Researcher: How does a binder cover a site that mixes greasy side chains, exposed glycine-rich backbone and charges of both signs? The target is an alphaproteobacterial 3-oxoacyl-[acyl-carrier protein] reductase, and the binder is a nanobody, numbered sequentially along its chain.

Target: MRVAIVTGAAAGIGAATAARLLADGFHVCTVDRAEADAPAHENRLDLVEDLVDPAAPARIVGAVLERFGRVDVLVNNAGVGGARAVHETDDAGWSRIIETNLTTAFRMSREVLPDMLARGAGCIIHVASIFGLVGWRNNAAYAASKAGIDGLTRQMTADYAPRGIRVNAVAPGLILTTMTERLLTDAVYRELILQGTPVGRAGDVRDVANVIAFLASDDAAFVCGQTIAVDGGWTAARVRNSE

Starting nanobody: QVQLQESGGGLVQAGGSLRLSCAASERTLGEYNVGWFRQGPGKEREFAAAIDNILGFTYYADSVKGRFTISRDNDKNTVYLQMNSLKPDDTAVYYCAATAREFSDRPGKPKSWDYWGQGTQVTVSS

Modelled complex:
């Protein structure tokens, strides 16, 4: 039975990913600052941890190894946003975003790697963002942190692919639930979603979870070092939707 | 920790307007998703509007679309809720909420928000 850790798993992409991996037969450890909002499941271990605590990775991986005996997949999904330009970002705000989005992924990866190396097998998937690939105004620290994930993905591939460990990233685009999409105004939807996203709609958290599940599966055995945009074409093409 | 303070509530006649403000004491609100919730007499706290911290998208409950506008002024470190065409049913305590977590699938749920203000009363008379 394969074992996965998913961070940022109380809601959103993380929760959808945890649910998908459970359905695929994984034992799953969820990690979030908030308590999980899902029914108890015998194959799920739900931990409440703040990943910016440097000691949290040891507690998390220790608990998973005690309960399930191995870590086969790590999904680094925990993150925070930040809507400020460079000149508006103070050092504390910069550091908080970098630490939460990039340093925690590094720390969790560092902690699972001894087990994966000992077994000669493992899969690490980072959740980046299209805004680490393409510029957008007013998100300086966020963009830097997510671009750092892309660099870390490639560097880790160089170190660990020869050791049987695959490292990839997904870069989600605009992801909304049906409930959240109903809250969005028509003008914003047309200007940002329809005109910017070639498929003409926002993605769903399951669109991202499905790609993460593919990357965690044996079908992705030759996929290493990639940042895969899950964005309905947003980074790849410009189209004139509604023509 | 973020301490949020709402202001701008008060008594207004139906059809009138108010602008609510949400300010933070020690950290920039531009790093947060910011939302407004309201709680009418005998009701659960319900979502009204939000602005996200990555793209600046604005979100509105059906009951306020077209009448309420949320906006962010980074220079003043303030988020506003402009409320126009007010109705007696808009009478509620309005709460500002914030979270740095990436905006996900449940902005309408209070538990998706980490920090809350004390609330400001809005009363719309007929």

Modeller: Each kind of surface calls for different chemistry. All structures and binding effects here are computed, not measured.

Researcher: The first round is G30Y in CDR1, where glycine makes a backbone hydrogen bond with target A83. What happens?

Modeller: Predicted affinity is about unchanged, so the parent sequence, the best design so far, stays. The tyrosine lies against target G82 and R84, but the backbone bond disappears, perhaps cancelling the gain.

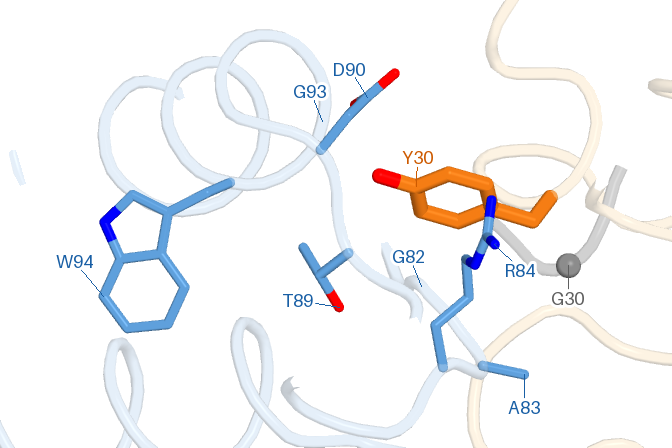
G30Y near target G82, A83 and R84, with the old side chain gray, the new one orange and target residues blue. Throughout, dashed lines are the polar contacts of just the one model drawn; some don't hold up in repeat predictions, and the text doesn't count them.

Researcher: What about G30Y with L55F? That CDR2 leucine touches target F131 and W136.

Modeller: Predicted binding is stronger, and both mutations are kept. The pose shifts: Y30 has the A83 bond, while F55 touches F131 and hydrogen-bonds to W136 through its backbone. Since G30Y alone is neutral, L55F probably makes the difference, possibly in cooperation with the tyrosine.

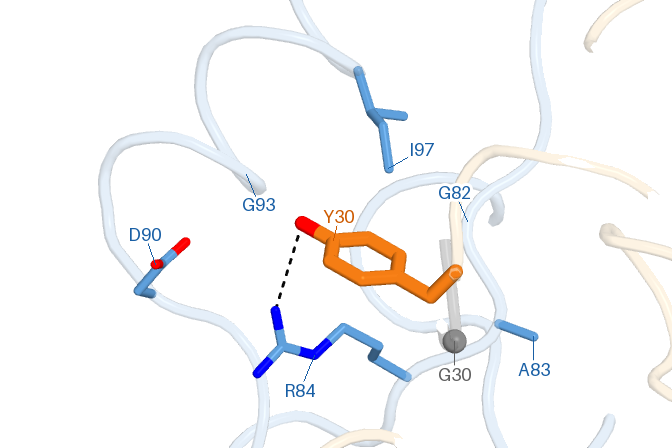
G30Y beside target G82, A83 and R84.

Researcher: And P107M, replacing a CDR3 proline that rests on target T180?

Modeller: Predicted affinity decreases, so proline stays. Methionine finds no stable partner, and binder D105 loses its backbone bonds to target T177 and T180. Proline's rigidity may hold this loop in position.

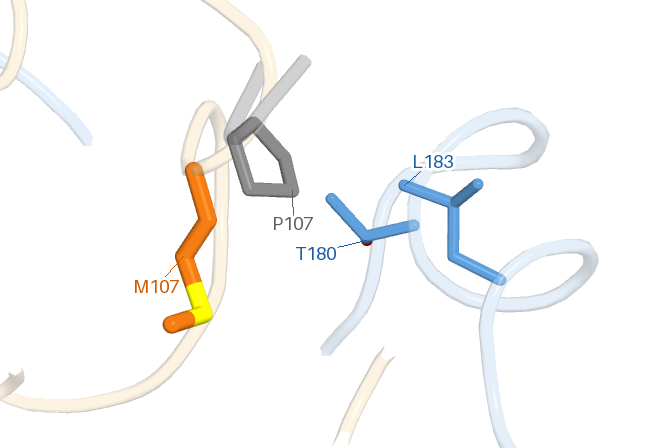
P107M with target T180 and L183.

Researcher: In CDR2, N53 touches target G81 and pairs its backbone with G82 and A83. How does N53R fare?

Modeller: It is a far poorer predicted binder and is dropped. No reliable pose emerges, so I can only infer that arginine is too large for this close backbone approach.

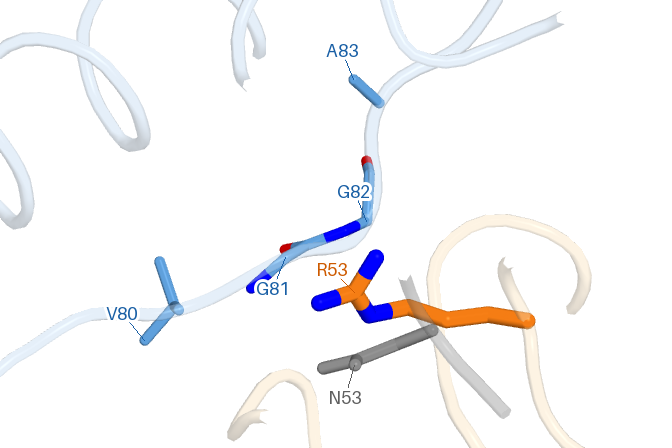
N53R with target V80 through A83.

Researcher: Y115 in CDR3 only grazes target R33. What does Y115K do?

Modeller: Predicted binding is weaker, and tyrosine remains. Lysine makes no lasting contact; a positive charge near that arginine may be unwelcome.

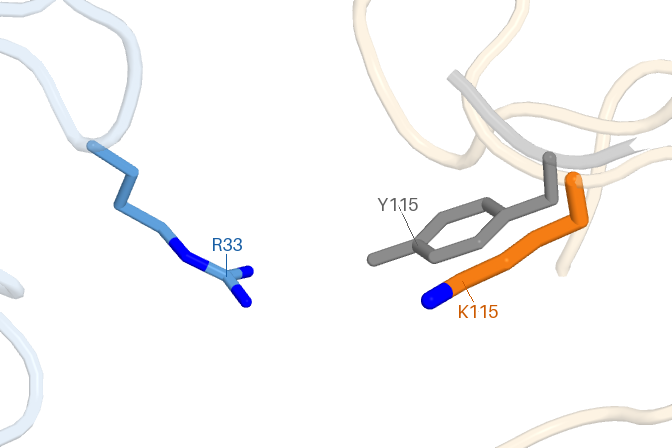
Y115K with target R33.

Researcher: What about Y59I in CDR2, where tyrosine sits against target T180, L183 and L184?

Modeller: Predicted affinity increases, and I59 joins the parent sequence. It touches the same residues, while binder I54 gains contact with target F131, and binder F55 with target I130. A smaller hydrophobic side chain may let the whole loop settle better.

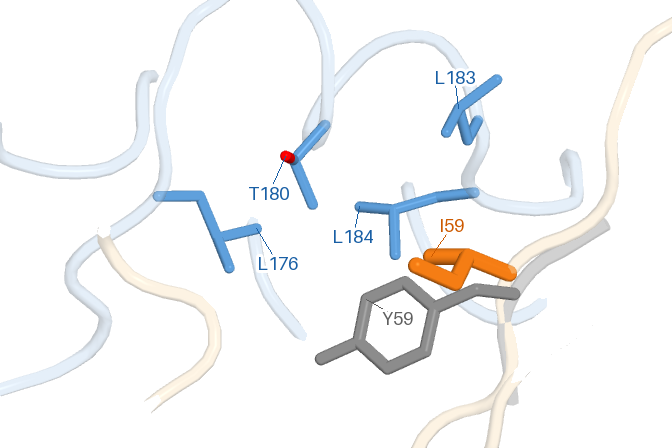
Y59I among target L176, T180, L183 and L184.

Researcher: Take F55G with D114I. F55 now contacts target I130, F131, W136, G173, L174 and W234, while D114 in CDR3 has no regular partner.

Modeller: Predicted binding is much weaker, and neither is kept. The complex has no dependable pose. Emptying that hydrophobic pocket is a plausible cause, but the mutations are not separated.

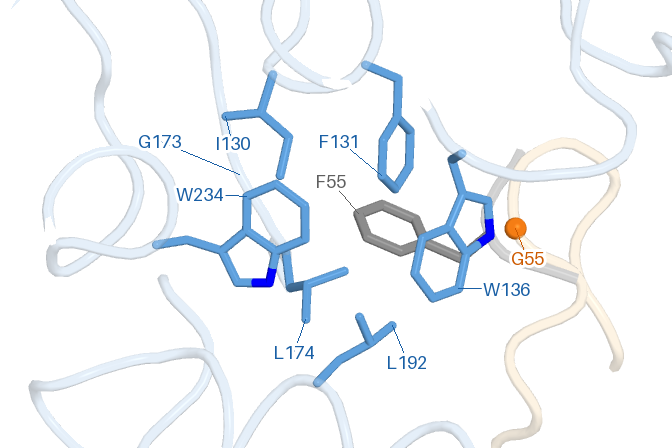
F55G with target F131, W136, L174 and W234.

Researcher: I54 in CDR2 touches target G81, F131 and Y142. What follows from I54M?

Modeller: This is a poorer predicted binder, so isoleucine stays. Methionine retains only Y142, suggesting that a compact, branched shape matters beyond hydrophobicity.

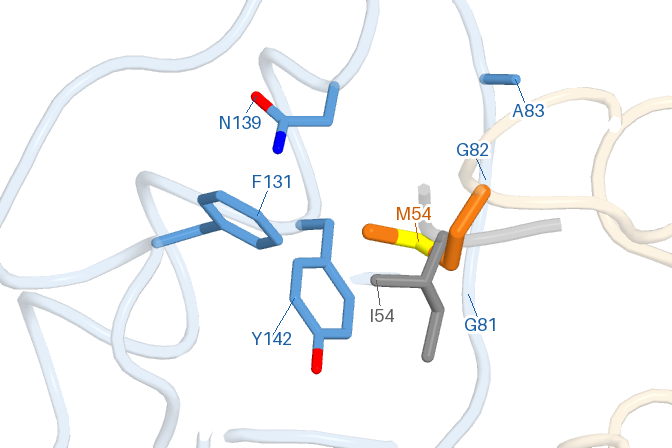
I54M near target G81, F131 and Y142.

Researcher: And I54Y at that same spot, with S104E in CDR3, where serine touches target I175?

Modeller: Predicted affinity decreases sharply, and both are discarded. Y54 keeps F131 and Y142, and E104 hydrogen-bonds to the backbone of target G12 and I13. However, binder Y30 loses target A83, and binder N53 and Y54 lose G81. The ring may crowd that stretch, though either mutation could be responsible.

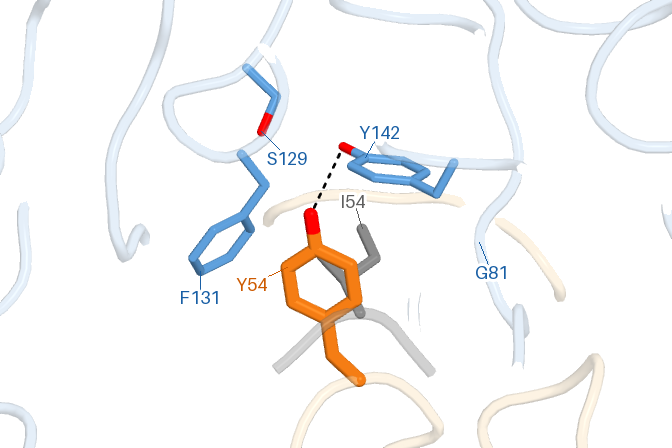
I54Y near target G81, F131 and Y142.

Researcher: D105 in CDR3 hydrogen-bonds to the backbone of target G12. What about D105I?

Modeller: It gives a better predicted binder and is carried forward. The I105 backbone bonds to target T180, and binder R101 gains a salt bridge with target D32. Isoleucine shows no packing of its own, so the benefit may come from removing a charge or reseating the loop.

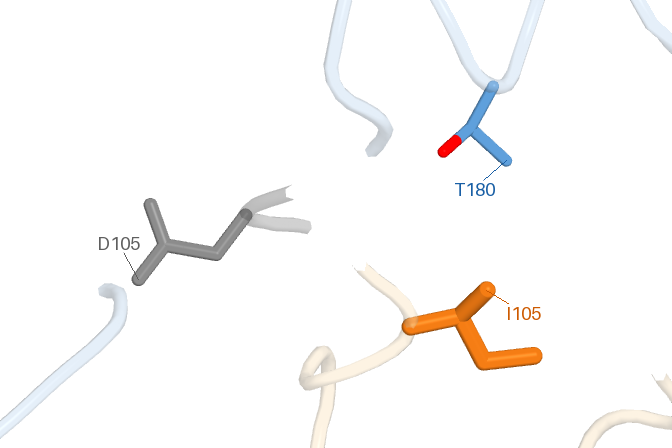
D105I with target T180, the old binder laid onto the new pose.

Researcher: Suppose F55G comes with R106K. F55 fills its pocket, now including target L192, and R106 in CDR3 leans on target T177.

Modeller: There is a large decrease in predicted affinity, so the parent sequence stands. No trustworthy pose results. The mutation shared with the earlier pair, F55G, is the likelier culprit, although it never appears alone.

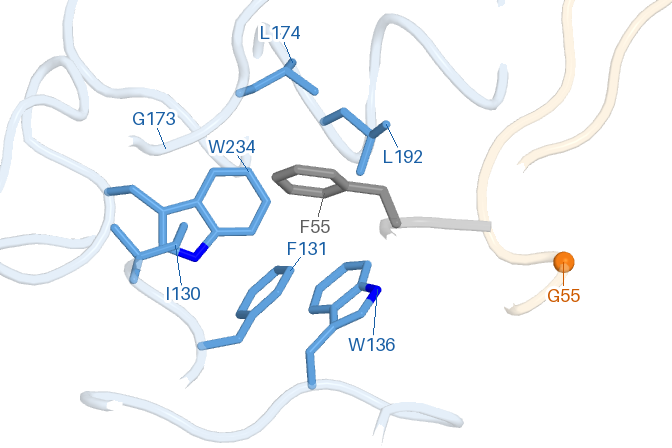
F55G laid onto the earlier design's pose, with target F131, W136, L192 and W234.

Researcher: S104 now has no consistent target contact. Does S104G change anything?

Modeller: Predicted binding is stronger, and glycine is adopted. It has no consistent contact either, so the contacts do not explain the gain. Glycine might permit a more comfortable backbone turn.

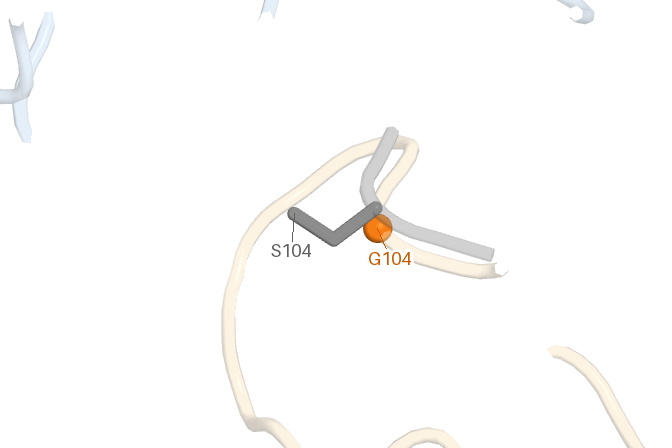
S104G, with no target residue close enough to draw.

Researcher: How about Y30R with F55Y? Y30 lies along target G82, A83 and R84, and F55 occupies the pocket around target W136.

Modeller: The pair makes a poorer predicted binder and is set aside. R30 puts a positive charge beside R84 and loses the A83 bond. Y55 stays in the pocket but loses target G173 and the W136 bond. Charge repulsion, a poorly accommodated hydroxyl, or both could be to blame.

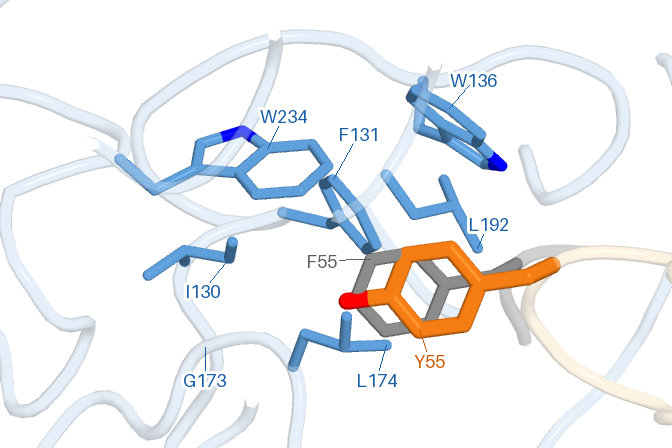
F55Y among target F131, W136, G173 and W234.

Researcher: F103 in CDR3 nestles against target I13, P172 and I175. What does F103Y do?

Modeller: Predicted affinity holds about level, and the parent sequence keeps phenylalanine. Tyrosine makes the same contacts, so its hydroxyl seems tolerated without adding anything.

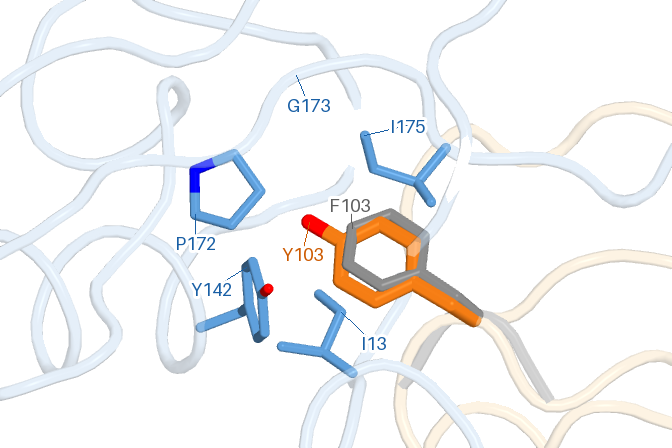
F103Y with target I13, P172 and I175.

Researcher: And F103L, starting from those same contacts?

Modeller: Predicted binding is far weaker, so F103 remains. Leucine makes no sustained target contact. Together with the tyrosine result, this suggests that the patch needs an aromatic ring's reach and flat face.

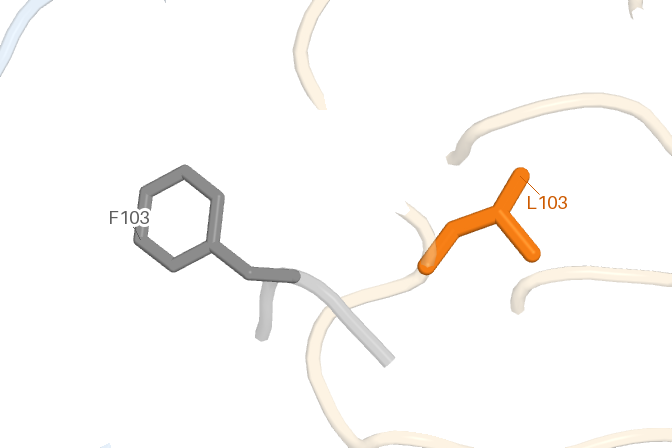
F103L, the old binder laid onto the new pose, with no target residue close enough to draw.

Researcher: What of F55P with I59N? F55 sits in its pocket, and I59 touches target T180, L183 and L184.

Modeller: Predicted affinity decreases greatly, and neither is retained. Without a credible pose the cause is uncertain, but both remove hydrophobic surface, and proline also restricts the backbone.

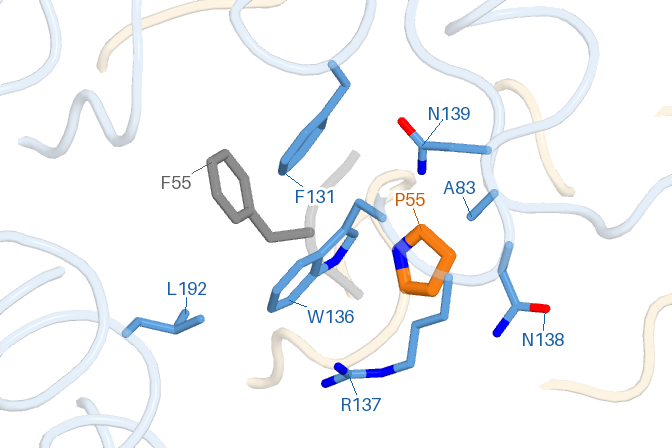
F55P laid onto the earlier design's pose, with target F131, W136 and L192.

Researcher: Consider I54F with Y115S. I54 contacts target F131 and Y142, while Y115 hydrogen-bonds to target R33.

Modeller: The result is a much poorer predicted binder, which is not kept. The pose shifts: F54 adds target N139, S115 lets go of R33, and binder Y30 loses target G82 and A83. This echoes the I54Y pair and suggests crowding, though Y115S may contribute.

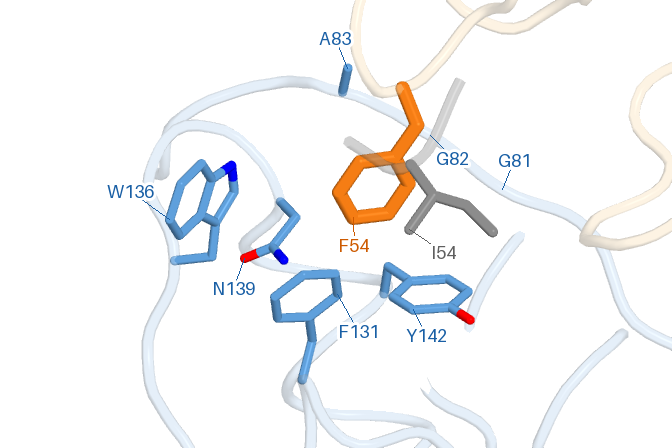
I54F near target F131, N139 and Y142.

Researcher: Which design is best overall?

Modeller: The one carrying G30Y, L55F, Y59I, S104G and D105I. Its predicted binding is far stronger than the starting nanobody's, and its interface is modelled with confidence.

Final sequence: QVQLQESGGGLVQAGGSLRLSCAASERTLYEYNVGWFRQGPGKEREFAAAIDNIFGFTIYADSVKGRFTISRDNDKNTVYLQMNSLKPDDTAVYYCAATAREFGIRPGKPKSWDYWGQGTQVTVSS

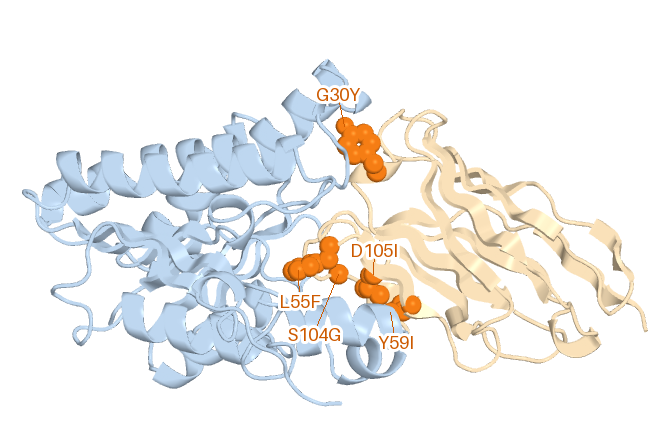
The final complex, target pale blue and binder pale orange, with side chains that differ from the start as orange spheres.

Researcher: What does this target want from a binder?

Modeller: The predictions favor a hydrophobic CDR2: branched I54 against target F131 and Y142, F55 in the pocket lined by target W136 and W234, and F57 and I59 over target T180 and L184. Binder Y30 and N53 supply backbone bonds to target A83 and G82.

In CDR3, they favor an aromatic ring at 103, glycine at 104, isoleucine over aspartate at 105, proline at 107 and tyrosine at 115. Binder E31, R101, E102 and K109 form modelled salt bridges with target R96, D32, K146 and D37, respectively, though no mutation tests them.

They argue against arginine at 53, methionine at 54 or 107, leucine at 103 and lysine at 115. Less certainly, because the evidence comes from paired mutations, they disfavor a ring at 54, losing the ring at 55, and a positive charge beside target R84.